# Changing a nanobody against the IstB-like ATP binding N-terminal domain

The target is the IstB-like ATP binding N-terminal domain from Bacillota.

Target sequence: MTNQSTIDKLIEMHLTAMADAFRIQMDDPAMKEVPFEDRFGMLVDVEYSNRKNNRLKRLSLNSQMPASQRLITILDES

Starting nanobody, numbered sequentially along the chain: EVQLVESGGGLVKPGGSLRLSCAASGFDFGPLLMFWFRQAPGKEREFVSAISLFRTTYYADSVKGRFTISRDNAKNSLYLQMNSLRAEDTAVYYCVTWDNYDGRLYSYWGQGTLVTVSS

This is the structural model for those sequences.
């Protein structure tokens, strides 16, 4: 209940990576044993990293290099 | 193909040391929060350690002071140095990350490597 409202607000604030990380934490019982301060730090780390990664993509485009060549992650289809 | 492959598990006596490795292929570790989890037979999975891209480290209370997580982004590899091993550390150890696919984060897990601490 409150968790979905929190997720919805994070998405509205354009903190989508943080929102996804929070959902993963809630769905994994092993994360419940982790102290709140550590879990929160992980959320911040994920969102911060995502924003730095997007900044690098924008700088690469400004240098006229294709962004797709630097940060592509390919999921296993099998 | 995205893969996480753990190695370095084995049999070790109490008080001994072991170093686990996790090699990633098909994606870049650099921007990712990386985790070790473990699961002993008949028990629930538990968090062991995590390390951020800025090398901020997190440890479960049960392993603090004995285990050290590290990463080498140039080699796309994650490590867990395990010292002062105890019987209760016996488990399959998993390398885990949260990575982006199509705008969303998902959990990715390796196959695991077995650590047995026994006389």

All structures and binding outcomes here are computed predictions, not measurements.

## CDR1 at the target's M42, and the neighbouring loops

F35R may render the binder far less potent than the starting nanobody, our first incumbent, according to the prediction. F35 in CDR1 rests against the target's M42, a natural pairing of an aromatic ring with a nonpolar side chain. With arginine there, the binder has no reliable placement, probably because burying a charge against methionine is costly. The incumbent stays.

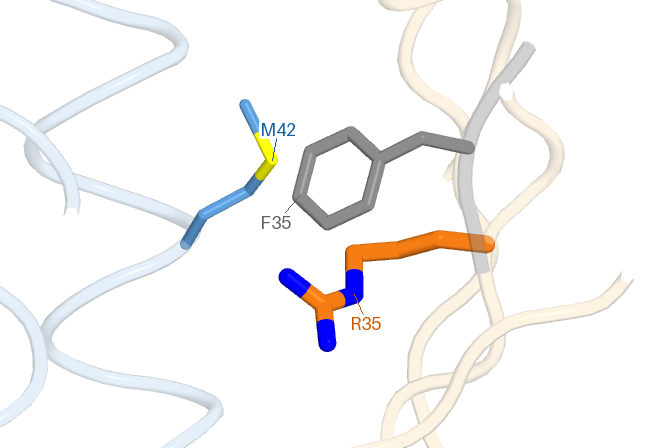
F35R beside the target's M42, with the old side chain gray, the new one orange and target residues blue. Only one of the repeated predictions is pictured each time, with dashes for its possible hydrogen bonds; only those that persist from model to model count as bonds in the text.

Basically, the CDR3 changes W98Y, Y101V, L105Y and S107W push predicted binding sharply downward. In the incumbent, W98 lies across the target's A21, I24, Q25 and V46, while L105 meets the target's A17, D20 and A21 and hydrogen bonds to D20 through its backbone. The other two positions contribute little contact. No convincing complex forms, and the two new tyrosines are the likeliest suspects, though neither is isolated.

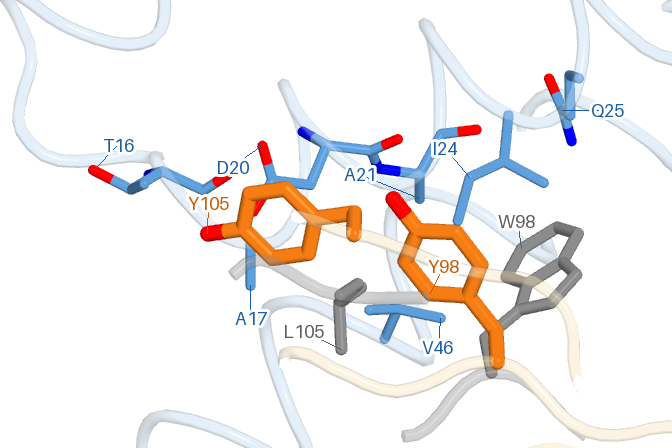
L105Y and W98Y overlaid on the incumbent's pose, near the target's A17, D20, A21, I24, Q25 and V46.

Under S52E, Y58L, R104S and Y108G, predicted binding is much worse. The binder's S52 sits against the target's D45, so a glutamate would bring two acids together. The design also removes the Y58 hydrogen bond to that aspartate and the R104 salt bridge to the target's D20. Any of these could explain the uncertain pose, whereas the binder's Y108 has no lasting contact to lose.

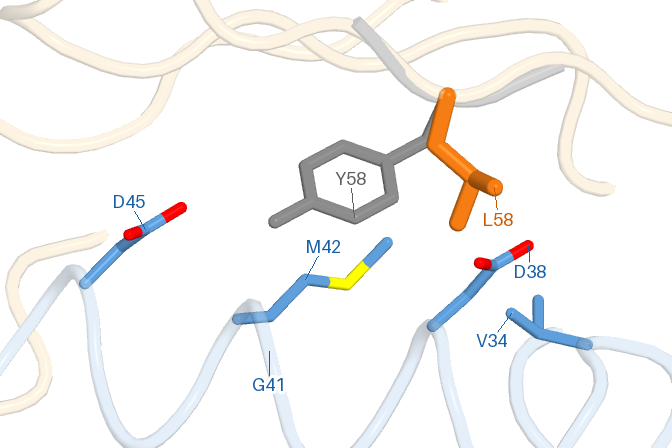
Y58L overlaid on the incumbent's pose, with the target's V34, D38, G41, M42 and D45.

L33E is expected to leave the binder far less potent than the incumbent. This CDR1 leucine nestles against the target's M42 and V46, and the glutamate version finds no dependable pose. A carboxylate would likely have to shed water against that nonpolar patch, with the target's acidic D45 next door.

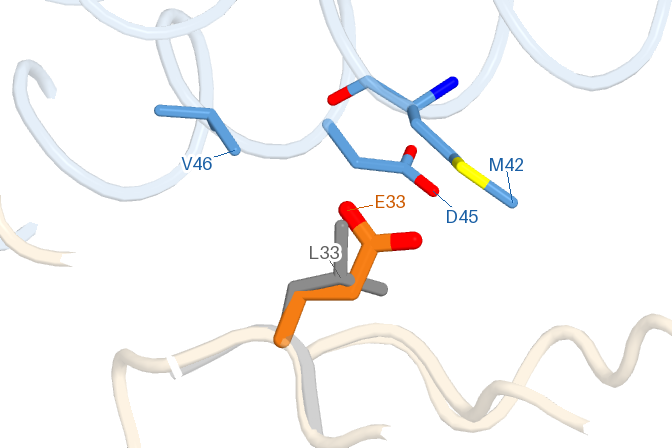
L33E overlaid on the incumbent's pose, with the target's M42, D45 and V46.

## CDR3 along the target's D20 to Q25

Basically, G103R pushes predicted binding nowhere. The binder's G103 only grazes the target's T16 and D20. The pose shifts, but the arginine still just brushes D20 and gains no salt bridge, so an opposite charge nearby does not seem to be enough. The change is not kept.

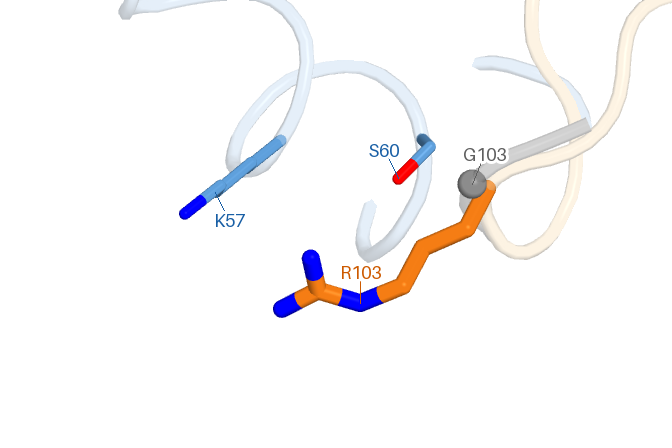
G103R with the old binder overlaid on the new pose, showing the target's K57 and S60.

Under Y58N, W98Y, G103L and L105R, modelled binding is far worse. The design shrinks two well-connected binder aromatics, Y58 at the target's D38, M42 and D45, and W98 around the target's I24. It also puts a charge where L105 meets the target's nonpolar A17 and A21. No trustworthy pose emerges, and the blame cannot be divided among the changes.

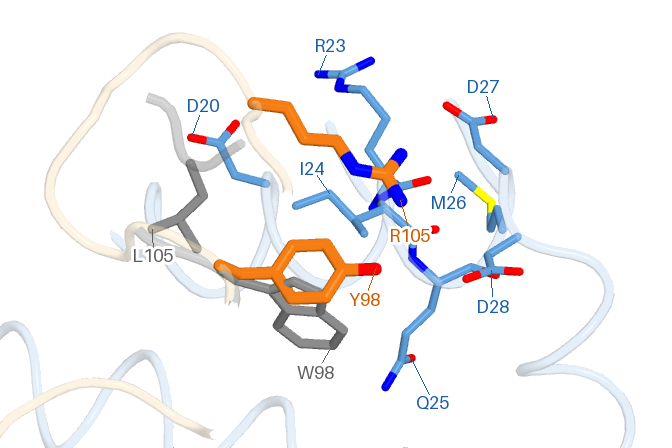
L105R and W98Y overlaid on the incumbent's pose, with the target's D20 and R23 through D28.

R104Y may make the binder less potent than the incumbent, the prediction suggests. R104 forms a salt bridge with the target's D20, although it also lies near the like charge of the target's R23. Tyrosine removes both the attraction and the repulsion, and the placement becomes uncertain. I infer that the salt bridge is worth more than the repulsion costs.

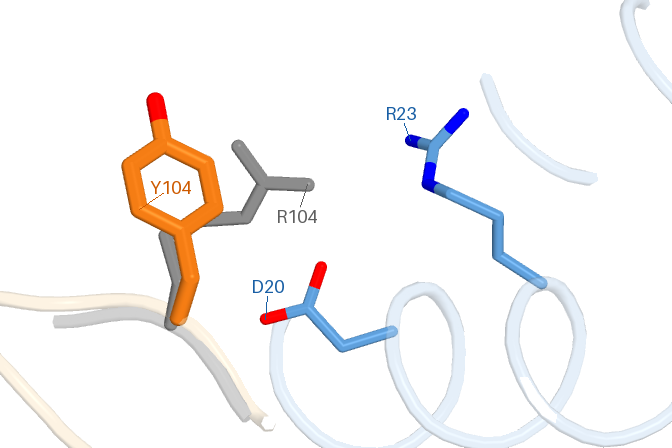
R104Y overlaid on the incumbent's pose, with the target's D20 and R23.

Basically, L33M, F35V, W98Y and R104N send computed binding a long way down. The first three look fairly conservative, but they reshape the binder surface covering the target's I24, M42 and V46, while the fourth gives up the salt bridge to its D20. With no credible complex to inspect, I can only suggest that fit matters here as well as hydrophobicity.

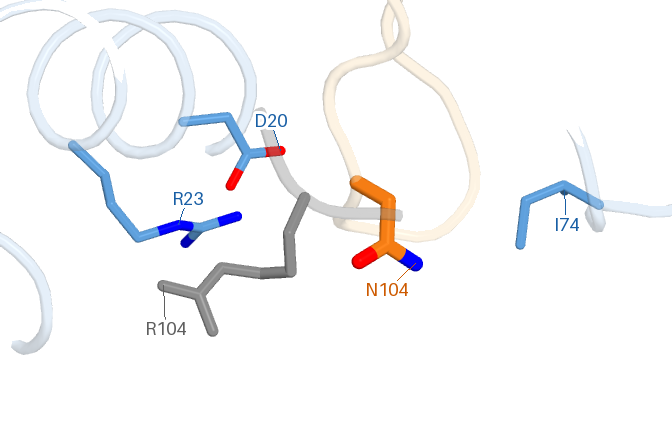
R104N with the target's D20, R23 and I74.

Under F27Q, A50W, W98I and Y108L, binding is predicted to be worse. In a shifted pose, the binder's W50 presses on the target's M42 and D45, where alanine only skimmed M42, and the binder's L32 and F54 pick up the target's N50 and S49, respectively. However, I98 holds only I24 of the tryptophan's target partners, and the binder's Y58 loses its M42 contact and D45 hydrogen bond. Binder positions 27 and 108 stay disengaged. The losses apparently outweigh the gains.

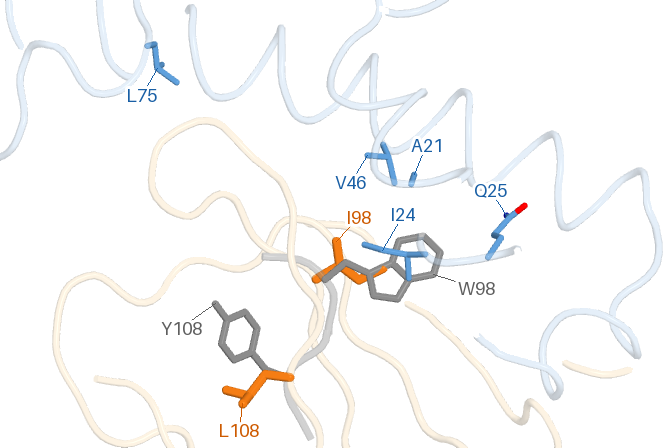
W98I and Y108L with the target's A21, I24, Q25, V46 and L75.

F54Y, W98L, R104Y and Y108I together are predicted to render the binder much less potent than the incumbent. R104Y is already unfavourable alone, and leucine probably cannot span the surface that W98 covers. F54Y adds a hydroxyl to a ring lying against the target's Y48 and K52, but without a settled pose its effect is unknown.

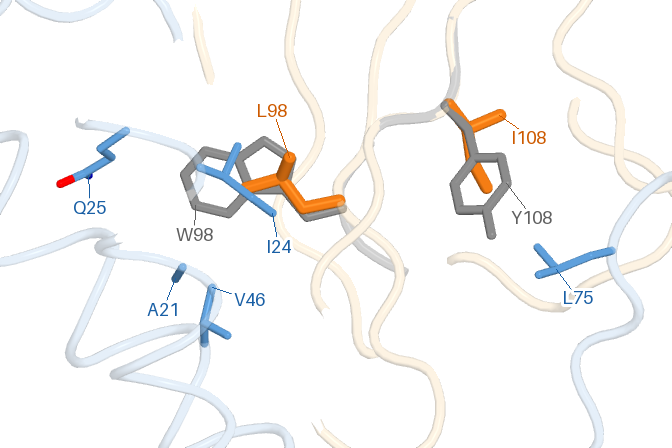
W98L and Y108I overlaid on the incumbent's pose, with the target's A21, I24, Q25, V46 and L75.

## The aromatics around the target's D45 and V46

Basically, Y58S alone drives predicted binding steeply downward. This CDR2 tyrosine does two jobs, leaning on the target's D38 and M42 and hydrogen bonding to its D45. The serine version cannot be placed reliably. Serine keeps a hydroxyl, but it lacks the ring and is presumably too short to reach the same partner.

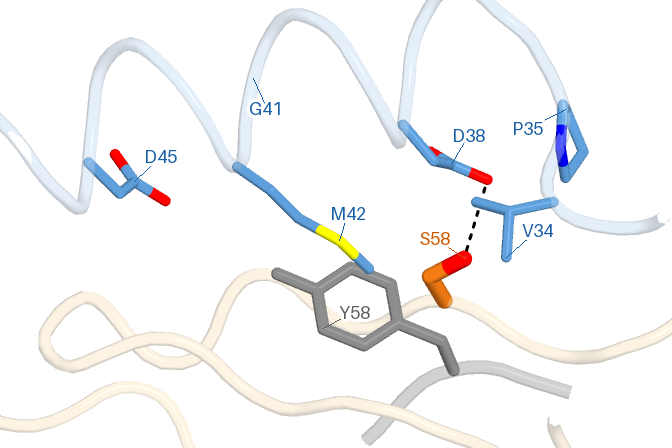
Y58S with the target's V34, P35, D38, G41, M42 and D45.

Under F35E, F54I, L105I and Y108W, computed binding is worse. The binder's E35 lets go of the target's M42, and I54 only skims the target's Y48. I105 keeps the backbone hydrogen bond to the target's D20 but loses its A21, while W108 reaches the target's M65. As the pose shifts, the binder's L33 trades M42 for the target's D45 and a backbone hydrogen bond to its S49. The binder's L32 also gains the target's N53, and W98 loses the target's Q25. The new contacts seem a poor exchange for those lost, including the cover over M42.

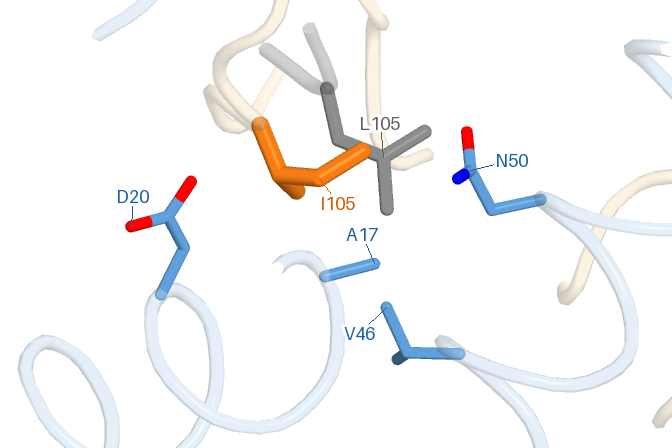
L105I with the old binder overlaid on the new pose, showing the target's A17, D20, V46 and N50.

Y58T, D99E, N100Q and R104A may leave the binder far less potent than the incumbent, as modelled. The binder's D99 has no regular partner and N100 scarcely reaches the target's T73. The lack of a clear pose more plausibly reflects losing Y58 and R104, which engage the target's D45 and D20 and have each proved sensitive to a single change.

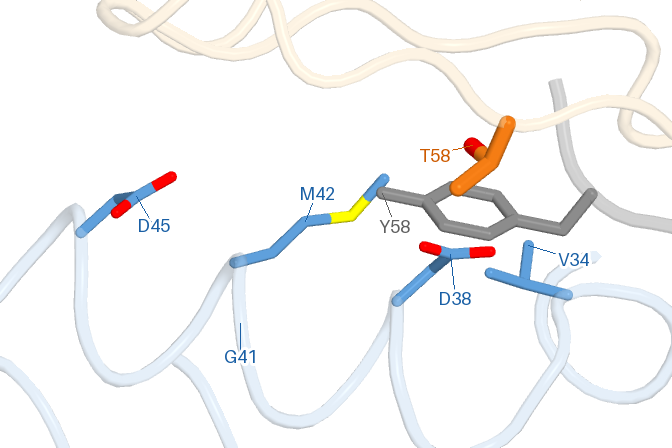
Y58T with the target's V34, D38, G41, M42 and D45.

Basically, W98V pushes expected binding far downward. The tryptophan's broad ring system links the target's A21, I24 and Q25 with its V46. Valine is hydrophobic too, yet gives no well-defined complex, which suggests that this position needs size and a flat surface.

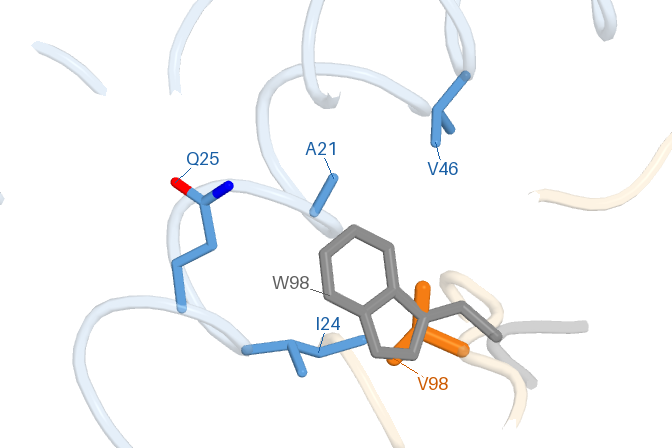
W98V overlaid on the incumbent's pose, with the target's A21, I24, Q25 and V46.

## The CDR3 tip and the loops facing the target's D45 to K57

Under Y101I, predicted binding is essentially unaffected. Neither tyrosine nor isoleucine holds a steady target contact at this CDR3 position, although the pose moves. The ring appears dispensable, but the incumbent stays.

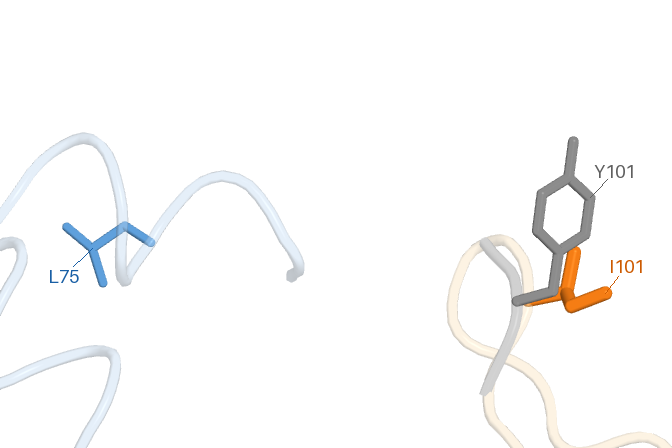
Y101I with the target's L75.

Y101G is predicted to render the binder far more potent than the incumbent. Glycine makes no lasting contact either, but the pose shifts. In CDR1, F29 now meets the target's N53 and K57 and L32 meets its S49, while the binder's L105 gives up the target's A17. Since isoleucine makes little difference, losing the ring cannot be the whole explanation. Glycine's tiny size or backbone freedom may let the binder seat itself better. This design becomes the incumbent.

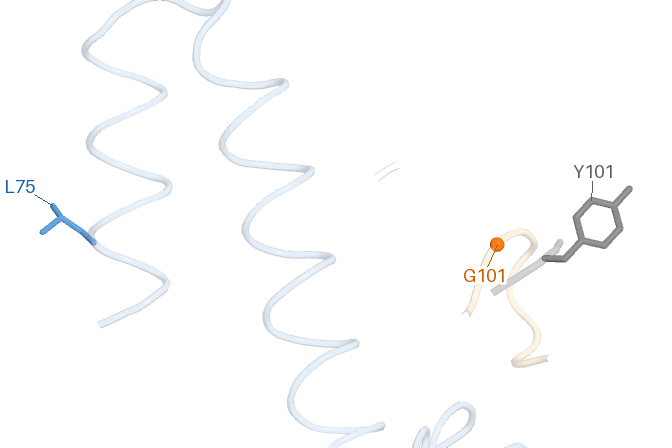
Y101G with the target's L75.

Basically, adding F29G, D99T, N100L and S107D pushes predicted binding upward. The local contacts do not explain it: G29 drops the target's N53 and K57, and L100 only brushes the target's N50, to which the incumbent's N100 hydrogen bonds. T99 remains out of contact, and D107 touches the target's I24 just as serine does. The benefit may lie elsewhere, since the binder's L32, L33 and W98 gain the target's V46, D45 and M42, respectively. All four changes pass into the new incumbent, with none individually credited.

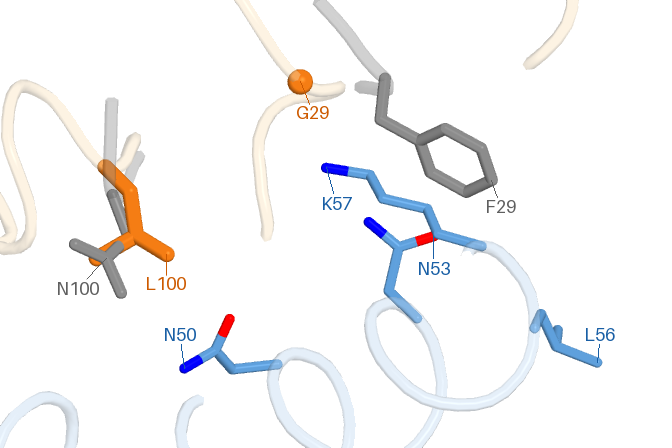
F29G and N100L with the target's N50, N53, L56 and K57.

Under L33Q, L53Q, Y58L and D107F, modelled binding is much worse. Polar glutamines replace L33, which covers the target's M42, D45 and V46, and L53, which lies on its S49 and N53. Y58L removes hydrogen bonds to the target's D45 and to the backbone of its G41 and M42, while D107F adds bulk beside its I24. No reliable pose survives, plausibly through several of these effects, and the incumbent stays.

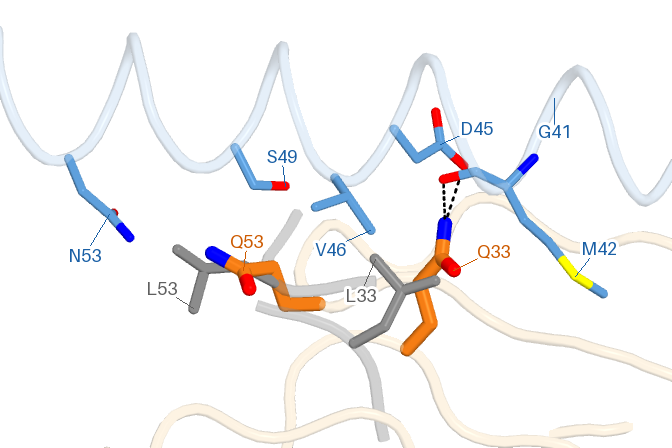
L33Q and L53Q overlaid on the incumbent's pose, with the target's G41, M42, D45, V46, S49 and N53.

## The interface as a whole

The best design carries F29G, D99T, N100L, Y101G and S107D. It is predicted to bind far better than the starting nanobody, with a confidently modelled interface.

Final sequence: EVQLVESGGGLVKPGGSLRLSCAASGFDGGPLLMFWFRQAPGKEREFVSAISLFRTTYYADSVKGRFTISRDNAKNSLYLQMNSLRAEDTAVYYCVTWTLGDGRLYDYWGQGTLVTVSS

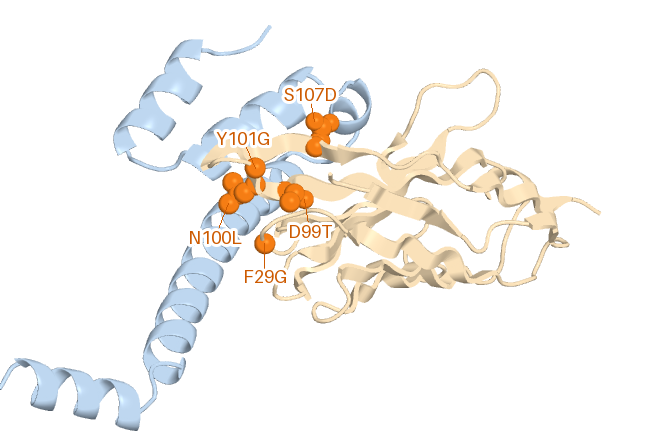
The final complex, with the target pale blue, the binder pale orange and side chains that differ from the start as orange spheres.

The predictions favor nonpolar cover over the target's M42 and V46, supplied by leucine at binder position 33, phenylalanine at 35 and a full-sized tryptophan at 98, which also spans the target's A21, I24 and Q25. They favor tyrosine at binder position 58 for packing and hydrogen bonding around the target's D45, and arginine at 104 to pair with the target's D20. Single changes support each of these five choices. The binder's L32, L53, F54, L105 and framework F37 and F47 extend the nonpolar surface, though none is tested alone.

The things to avoid are charges at binder positions 33 and 35, small replacements for Y58 or W98, and loss of the R104 salt bridge. The predicted gains come from keeping those residues and changing the loop positions around them, most clearly with glycine at 101.